# Editing an antibody Fv against an Aureimonas toxin

The starting design is an antibody Fv that lies against a mostly helical face of a toxin from an unclassified Aureimonas, possibly one domain of that toxin. Every structure and binding outcome here comes from computation, not measurement.

Target: MDGYRLTDIADKRLADIYAYSLLRFGKAPARTYFLGLHEAFNRIVAHPELGRLVEGRSRTRRLVHRRHSIFYEVDTIGVLILDILGAGQDPELHDPQS

Starting design: VH: EVQLVQSGPELKKPGASVKVSCKASGYTYTILLMNWVRQAPGQGLEWMGWILRIGDDPTYADDFKGRFVFSLDTSVSTAYLQISSLKAEDTAVYYCERSNASGNWGQGTLVTVSS VL: DIQVTQSPSSLSASVGDRVTITCITSTDISTKLNWYQQKPGKVPKLLISGATFLQPGVPSRFSGSGSGTDFTLTISSLQPEDVATYYCLQYNGELSTFGQGTKVEIK

Folding the sequences together gives this model.
């Protein structure tokens, strides 16, 4: 497992998260949170089964990182980050079993 | 397999400029940030700084503020290090490094500055 | 400005010896420390990430321990191919810092 890649959706979400954090909290907290997400992606690469399987999907996993859920799958190339959703956007937060 | 491939060695005179490239090849891995590391001959590793893809947002260690400029061109998955007003003490191997779990390093680019 | 003090600066040991290398940081960095190996004439190679996580393909004689400010790289039984310079890197926050390196030789 050599690395991760982001879908176009996940890439846009990451940019939106950074922009929001920058506006709301300033540059240093935004950079720190971005580094935390990068580190979380790398933890997923090192331990691909770290996230819980998403109900109704055989290949999608979800890892909670602070205020966001990272949705991903593993393929023959490595980790694919599918989306990054905040608490109000994550439908899995309504299901305690997910 | 993913490799970081750096541009070839450079021989420069004091006062010149150099631009080192670092390109991700192989599978399409996302580069969110790139580190640059210097190693002068016979010396240890020095962390120079990094650039975030988002916002073209470089951060430099104190010793590298000024003449050193990082940039990132995501359209060709390539990071760049530009050094202006080269000095003899800039003679070193320069590495790019992806901060990922695999610890991907470029092969290094020797920059030699001599009159 | 997080300072990193790596010790020793060099050591010489026999094949089979247990070797320890330490890094001490000026502030609590949790587990945000990596260990790298650089063999002569080669690029650095990541051995251990996050203080304790052994990278794939790295021999099991290598281990990392510590958290907070005190970190150790251990080679349980030194081998001839372990001749290299070893570096720690703290990556807590916006600025990273390498230790000055530890040169390991076989006597």
């Amino acid at each position: 497992m050599d690395g991760y890649r982001l879908t176009d959706i996940a890439d846009k979400r990451l940019a939106d998260i950074y922009a929001y954090s920058l506006l709301r909290f300033g540059k240093a907290p935004a950079r720190t949170y971005f580094l935390g997400l990068h580190e979380a992606f790398n933890r997923i690469v090192a331990h691909p089964e770290l996230g819980r399987l998403v109900e109704g999907r055989s290949r999608t996993r979800r890892l909670v990182h602070r205020r966001h859920s990272i949705f991903y799958e593993v393929d023959t190339i490595g980790v694919l980050i599918l989306d990054i959703l905040g608490a109000g956007q994550d439908p899995e937060l309504h299901d305690p079993q997910s | 397999e993913v490799q970081l491939v750096q541009s070839g060695p450079e021989l420069k005179k004091p006062g010149a400029s150099v631009k080192v490239s670092c390109k991700a090849s192989g599978y399409t891995y996302t580069i969110l940030l790139m580190n640059w590391v210097r190693q002068a001959p016979g010396q240890g590793l020095e962390w120079m700084g990094w650039i975030l893809r988002i916002g073209d947002d470089p951060t430099y260690a104190d010793d590298f503020k000024g003449r050193f400029v990082f940039s990132l061109d995501t359209s060709v998955s390539t990071a760049y290090l530009q050094i202006s007003s080269l000095k003899a003490e800039d003679t070193a191997v320069y590495y790019c490094e992806r901060s990922n779990a695999s610890g991907n390093w470029g092969q290094g680019t020797l920059v030699t500055v001599s009159s | 400005d997080i300072q990193v003090t790596q010790s020793p600066s060099s050591l010489s040991a026999s094949v089979g010896d247990r070797v320890t290398i330490t890094c001490i940081t000026s502030t609590d960095i949790s587990t945000k420390l990596n260990w790298y190996q650089q063999k002569p004439g080669k690029v650095p190679k990541l051995l251990i990430s996050g203080a304790t996580f052994l990278q794939p393909g790295v021999p099991s004689r290598f281990s990392g321990s510590g958290s907070g400010t005190d970190f150790t790289l251990t080679i349980s039984s030194l081998q001839p191919e372990d001749v290299a310079t070893y570096y720690c890197l703290q990556y807590n926050g916006e600025l990273s810092t390498f230790g000055q390196g530890t040169k390991v030789e076989i006597k």

Binder residues are marked VH or VL, and unmarked residues belong to the target. Numbering runs sequentially along each chain rather than following an antibody scheme.

In CDR-H1, VH Y29 and VH T30 lie along the target's N-terminal strand, while VH L32 nestles among Y4, L14, F34 and F41. CDR-H2 covers Y18 and F34, and CDR-H3 reaches H38 and N42. Salt bridges join VH R53 to D11, VH D57 to K27 and R31, VL K32 to E39, and VL E94 to R31.

Each candidate is made from the incumbent, the best design so far, and compared with it.

## VH L33K/L52K

Q: VH L33 rests against H38, and VH L52 against R31 and F34. If two lysines here were the only difference, would predicted binding remain the same?

A: No, it would fall sharply, and the incumbent stays. No reliable pose emerges. Burying positive charges near R31 and F34 is probably costly.

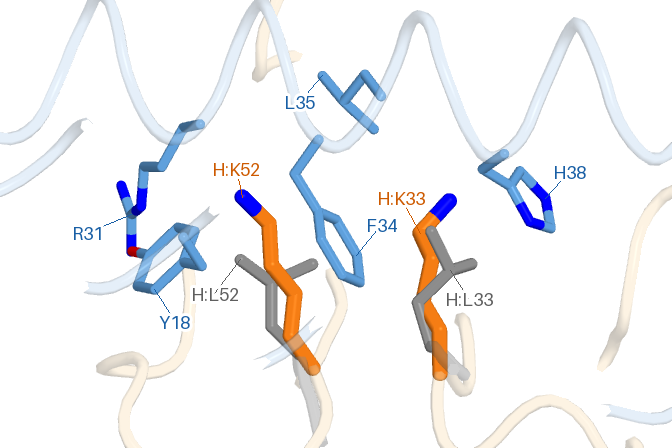
VH L33K/L52K laid onto the incumbent's pose near R31, F34 and H38, with old side chains gray, new ones orange and target residues blue. Dashes in these pictures mark polar contacts in a single prediction; the text goes by what most predictions agree on, which may be fewer bonds.

## VH W50R

Q: VH W50 leans on L35. Is the arginine variant predicted to be affinity-enhancing, affinity-reducing or neutral?

A: It is predicted to be strongly affinity-enhancing, so it becomes the incumbent. Arginine keeps the L35 contact, while VH D57 loses its salt bridge to R31. These contacts do not explain the gain, though a flexible chain may fit better than a broad ring.

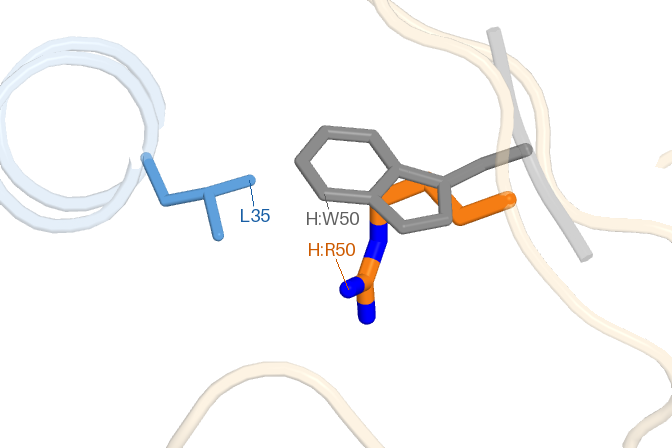
VH W50R beside L35.

## VH L32F/S102R

Q: VH L32 sits among Y4, L14, F34 and F41, and VH S102 touches D2. Would the phenylalanine and arginine variant be expected to bind less well than the incumbent?

A: Yes, weaker binding is predicted, and neither edit is kept. The arginine still touches D2 and hydrogen-bonds to the M1 backbone. The phenylalanine trades Y4 for H38, and VH Y29 leaves G3 and Y4, suggesting that the ring displaces CDR-H1.

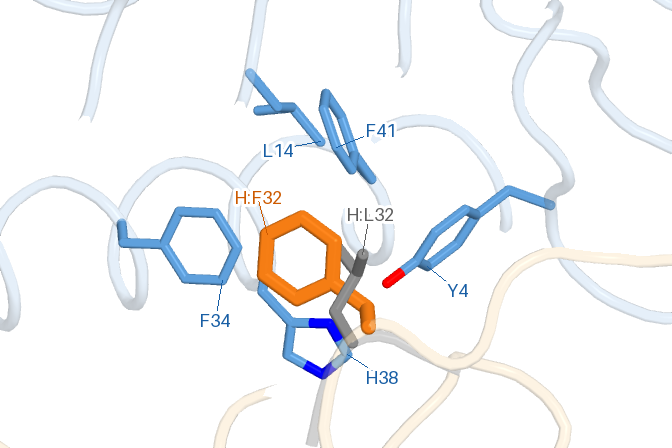
VH L32F among Y4, L14, F34, H38 and F41.

## VH L32S/VL E94Y

Q: VH L32 fills its hydrophobic pocket, and VL E94 pairs with R31. How would serine and tyrosine change modelled engagement?

A: They weaken it greatly and are dropped. Serine only grazes F34 and H38, and tyrosine meets A28 instead of R31. The pose shifts: VH D57 gains bonds to Y18 and R31, but VH T30 loses its hydrogen bonds to the strand. An underfilled pocket is a likely contributor.

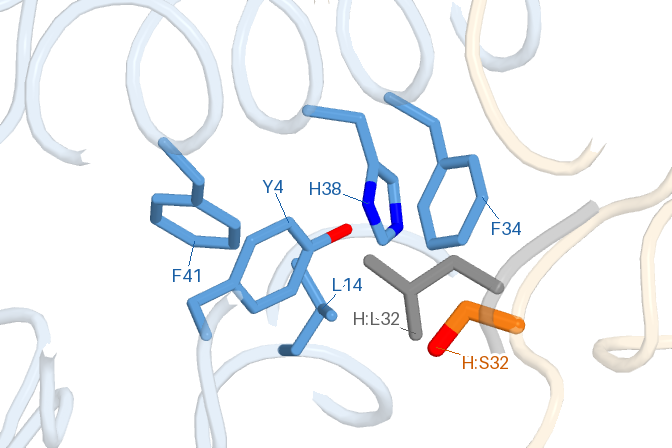
VH L32S with Y4, L14, F34, H38 and F41.

## VH T28K/L33R

Q: VH T28 touches I77, and VH L33 touches H38. Would ordering lysine and arginine here give me a better predicted binder?

A: No, a far worse one, with no dependable pose, so the incumbent stands. A positive charge at VH 33 is again suspect, although it has not been tested alone.

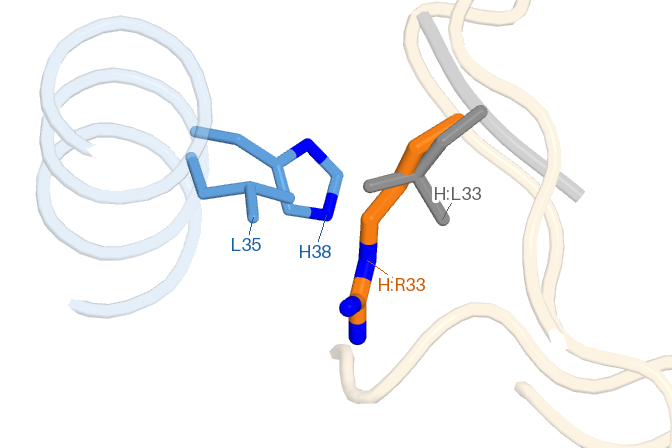
VH L33R near L35 and H38.

## VH Y29N

Q: VH Y29 covers G3 and Y4. If asparagine were the only difference, would computed binding remain the same?

A: No, it would decrease, and tyrosine stays. Asparagine finds no lasting contact, and VH T30 loses its backbone bond to Y4 and its packing against L6. CDR-H3 gains contact with N42, but the ring seems necessary to steady CDR-H1 on the strand.

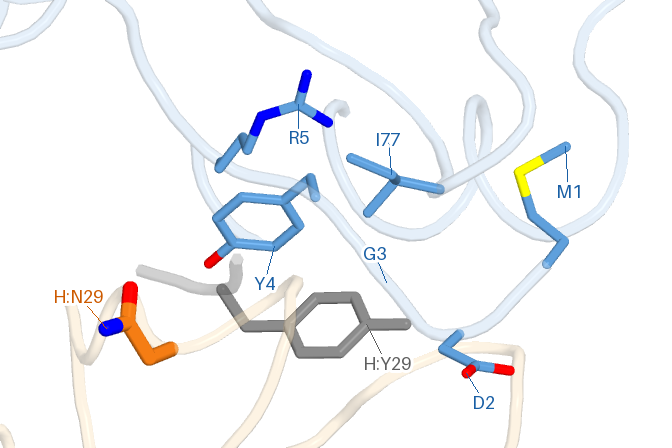
VH Y29N near D2, G3, Y4 and I77.

## VH L52V

Q: VH L52 spans R31 and F34. Is valine predicted to be affinity-enhancing, affinity-reducing or neutral?

A: It is predicted to be affinity-reducing, so leucine remains. Valine reaches only F34, and VH L32 loses touch with that ring. VH I54 gains L14 and A15, and VH D56 pairs with K27, but the shorter side chain probably covers the patch less well.

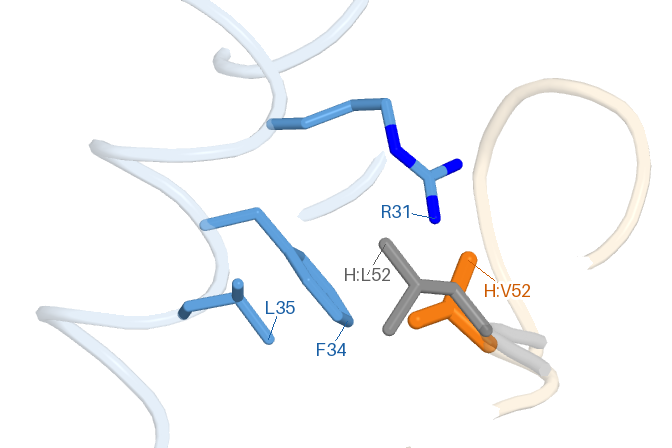
VH L52V beside R31, F34 and L35.

## VH L32F/R98M

Q: VH L32 occupies the pocket, while VH R98 has no consistent target partner. Would the phenylalanine and methionine variant be expected to bind less well than the incumbent?

A: Yes, weaker binding is expected, and both edits are set aside. Methionine also finds no partner. Phenylalanine touches only F34 and H38, and VH T30 loses its strand hydrogen bonds. Both candidates with this ring disturb CDR-H1, hinting that it is too bulky.

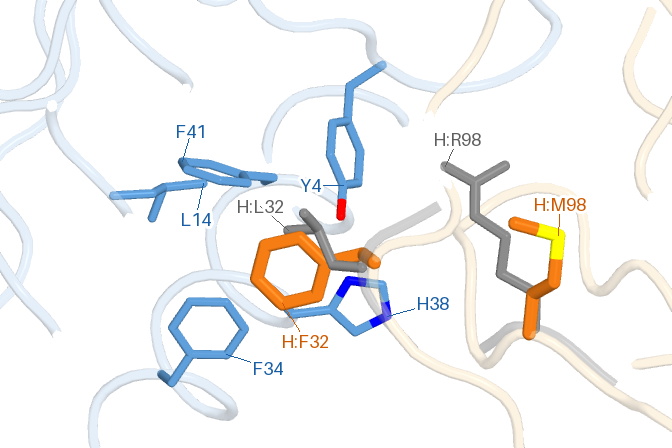
VH L32F/R98M, with Y4, L14, F34, H38 and F41 drawn.

## VH L32I/I54L

Q: VH L32 contacts Y4, L14, F34 and F41, and VH I54 contacts Y18 and F34. How would exchanging these isomers change predicted engagement?

A: It weakens modelled engagement, so the incumbent holds. VH L54 adds A15, and VH R98 bonds to the Y4 backbone. However, VH I32 trades Y4 and F41 for L6 and H38, and VH Y29 loses Y4. Side-chain shape apparently matters even when hydrophobicity is conserved.

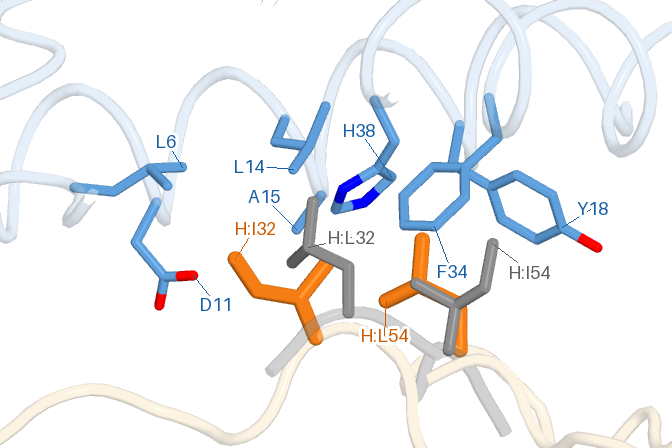
VH L32I/I54L near L6, L14, A15, Y18, F34 and H38.

## VH N100S/VL S30G

Q: VH N100 brushes D2 and N42, and VL S30 makes no regular contact. Would ordering serine and glycine, respectively, give me a better predicted binder?

A: Yes, a better one, and the incumbent takes both edits. Their own contacts are unchanged, but VH R98 gains a salt bridge to D2. The benefit may come from loops settling differently, and neither edit can be credited alone.

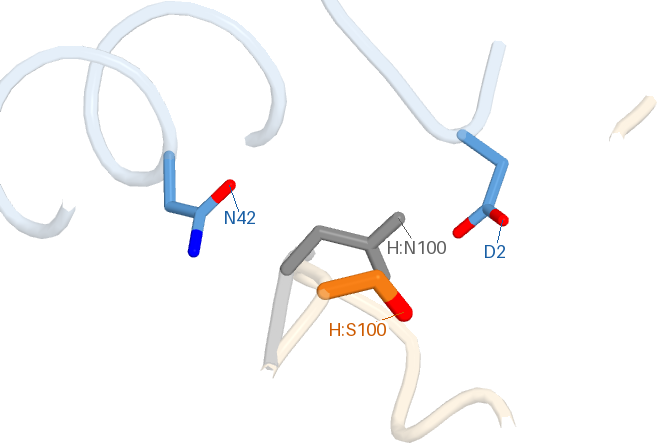
VH N100S near D2 and N42.

## VH D57N/S99W

Q: VH D57 pairs with K27 and has a backbone hydrogen bond with R31. VH S99 has backbone hydrogen bonds with H38 and N42. With asparagine and tryptophan as the only differences, would modelled binding remain the same?

A: No, it would drop steeply, and the pair is discarded. The complex has no trustworthy pose. Lost charge pairing, crowding against the helix, or both could be responsible.

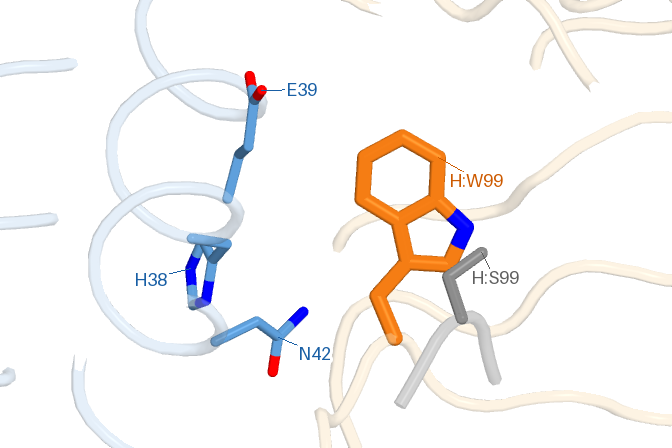
VH S99W near H38, E39 and N42.

## VH L33I/A101F

Q: VH L33 meets H38, and VH A101 meets V45. Is the isoleucine and phenylalanine variant predicted to be affinity-enhancing, affinity-reducing or neutral?

A: It is modelled as strongly affinity-reducing, and it goes no further. Isoleucine adds F34 and L35, while phenylalanine meets N42 instead of V45. VH Y29 loses D2 and G3, and VH T30 loses its backbone bond to Y4. The altered packing may lever CDR-H1 off the strand.

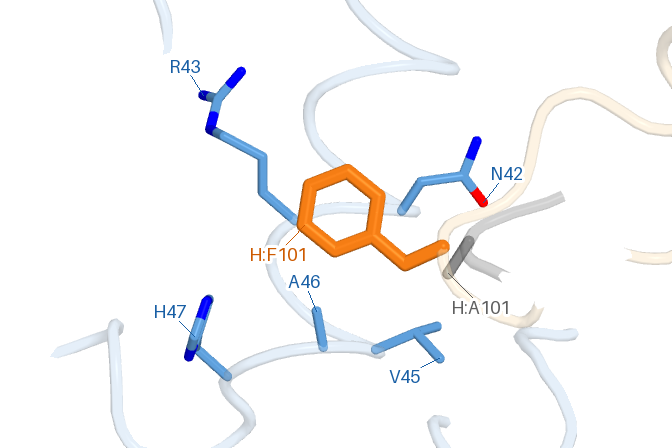
VH A101F near N42, V45 and A46.

## VH D56L/VL E94L

Q: VH D56 hydrogen-bonds to Y18 and touches K27, and both it and VL E94 form salt bridges with R31. Would the variant with two leucines be expected to bind less well than the incumbent?

A: No, comparable binding is predicted, and the incumbent stays. VH L56 disengages, while VL L94 lies against A28 and R31. VH D57 picks up a salt bridge to R31, which may offset those lost.

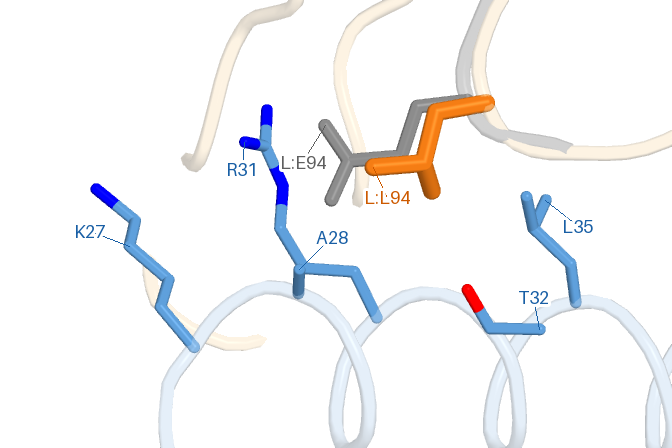
VL E94L near A28, R31 and L35.

## VH R50Y/S99R

Q: VH R50 lies against L35, and VH S99 has backbone hydrogen bonds with H38 and N42. How would tyrosine and arginine change computed engagement?

A: They weaken it greatly and are not kept. Tyrosine retains L35 and hydrogen-bonds to R31. Arginine preserves the backbone bonds and pairs with E39, but VL K32 loses that partner. The new bridge may merely replace an old one, and the contacts do not account for so large a loss.

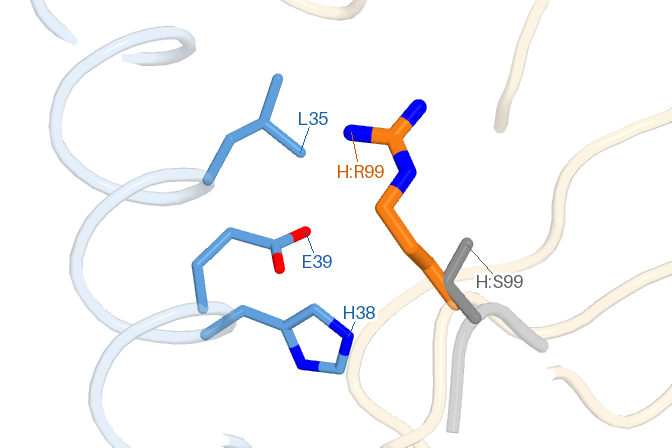
VH S99R near L35, H38 and E39.

## VH P58T/S102Y

Q: VH P58 skims R31, and VH S102 hydrogen-bonds to D2. Would ordering threonine and tyrosine give me a better predicted binder?

A: Yes, a better one, which becomes the incumbent. Threonine still only skims R31, but tyrosine lies against D2 and A46 and hydrogen-bonds to the V45 backbone. VH D57 gains a bond to Y18, while the salt bridges from VH D57 to K27 and VH R98 to D2 disappear. Tyrosine's reach plausibly helps, though threonine may contribute.

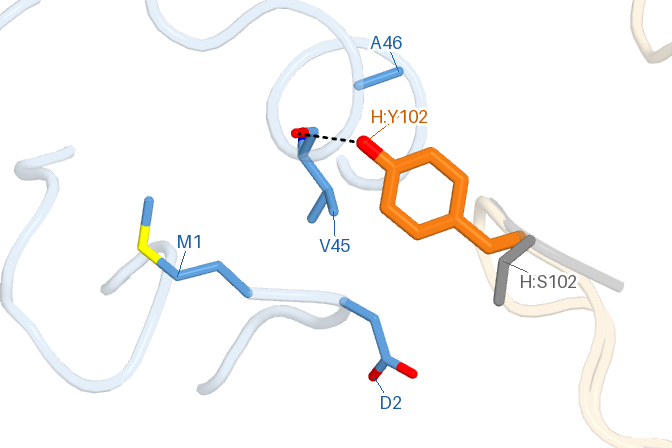
VH S102Y near D2, V45 and A46.

## VH Y102H/VL E94P

Q: VH Y102 reaches D2, V45 and A46, and VL E94 pairs with R31. With histidine and proline as the only differences, would predicted binding remain the same?

A: No, it would decrease, so neither is adopted. Histidine retains only D2, and proline scarcely meets R31. Bonds from VH D57 to Y18, VH T59 to R31 and VL K32 to E39 also vanish. Shorter reach and a disturbed polar network may both matter.

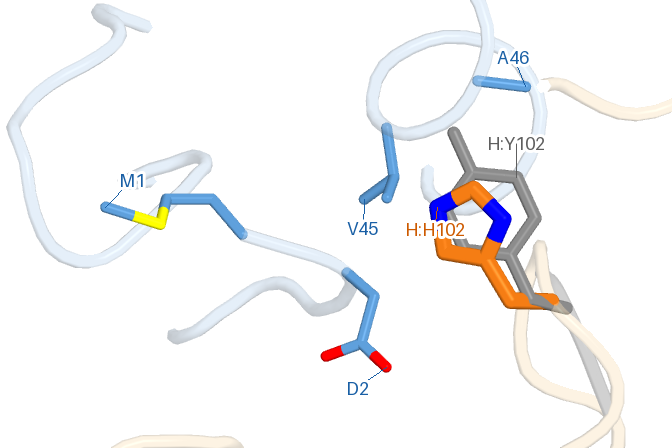
VH Y102H near D2, V45 and A46.

## VH L52S/G55L

Q: VH L52 rests against F34, and VH G55 lightly touches Y18. Is the serine and leucine variant expected to be affinity-enhancing, affinity-reducing or neutral?

A: It is expected to be strongly affinity-reducing, and the incumbent remains. Serine nearly loses F34, while the new leucine meets Y18, R31 and F34. VH Y29 loses D2 and G3, and VH T30 its backbone bond to Y4. Moving the bulk along CDR-H2 may unsettle the wider fit.

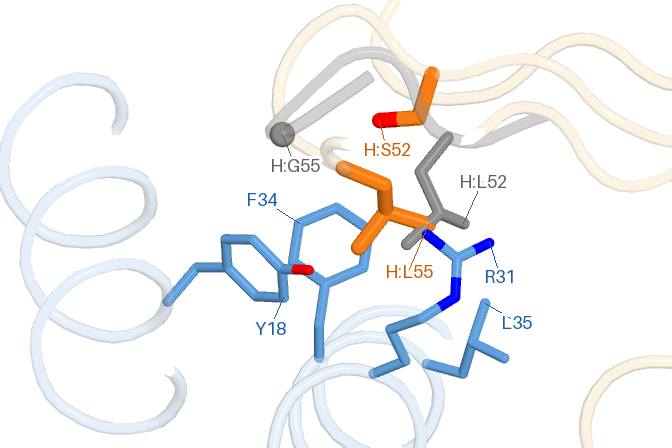
VH L52S/G55L near Y18, R31, F34 and L35.

## VH R50W

Q: VH R50 contacts L35 and sits close to the like-charged R31. With tryptophan restored, would the variant be expected to bind less well than the incumbent?

A: Yes, much weaker binding is predicted, so arginine stays. Tryptophan touches R31 and L35, and VH D57 regains K27, but VL K32 loses E39. The preference for arginine holds in both directions, though the contacts leave its cause unclear.

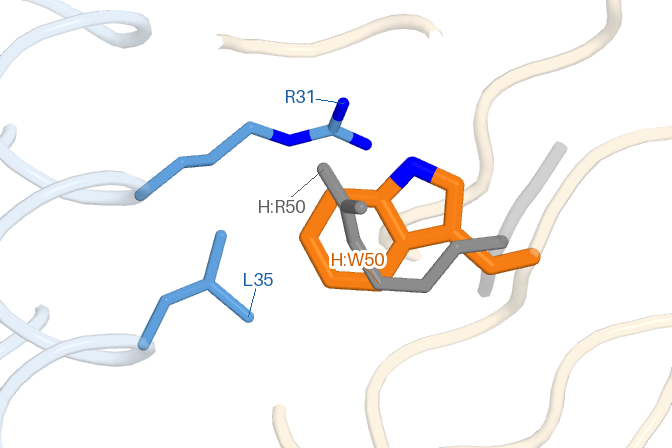
VH R50W beside R31 and L35.

## What this target wants

The best design carries VH W50R/P58T/N100S/S102Y and VL S30G. It has a confidently modelled interface and is predicted to bind far better than the start.

Final design: VH: EVQLVQSGPELKKPGASVKVSCKASGYTYTILLMNWVRQAPGQGLEWMGRILRIGDDTTYADDFKGRFVFSLDTSVSTAYLQISSLKAEDTAVYYCERSSAYGNWGQGTLVTVSS VL: DIQVTQSPSSLSASVGDRVTITCITSTDIGTKLNWYQQKPGKVPKLLISGATFLQPGVPSRFSGSGSGTDFTLTISSLQPEDVATYYCLQYNGELSTFGQGTKVEIK

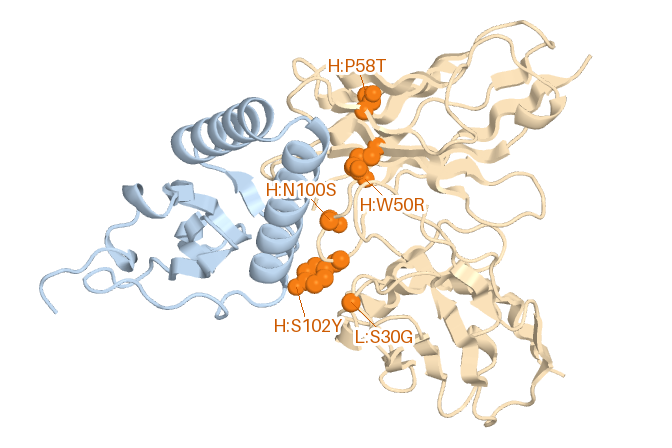
The final complex, with the target pale blue, the binder pale orange and side chains that differ from the start as orange spheres.

The predictions favor a closely fitted hydrophobic center: leucine at VH 32 among Y4, L14, F34 and F41, leucine at VH 33 against H38, and VH L52 and VH I54 over F34. They also favor tyrosine at VH 29, which appears to hold VH T30 against the target's strand.

Arginine at VH 50 has the clearest support as a single edit. In CDR-H3, small residues at VH 99 to 101 and a tyrosine at VH 102 reaching V45 and A46 are favored, though only tested in paired edits. Around the rim, the best model keeps VH R53 with D11, VL K32 with E39, and VH D57 and VL E94 with R31. The acids at VH 56 and VL 94 could be replaced together without predicted loss.

The predictions argue against aromatic rings at VH 50 and shorter side chains at VH 52. With less certainty, they disfavor reshaping VH 32, positive charge at VH 33, and bulk at VH 55, 99 or 101. Above all, new local contacts seldom seem to repay loosening CDR-H1 from the strand.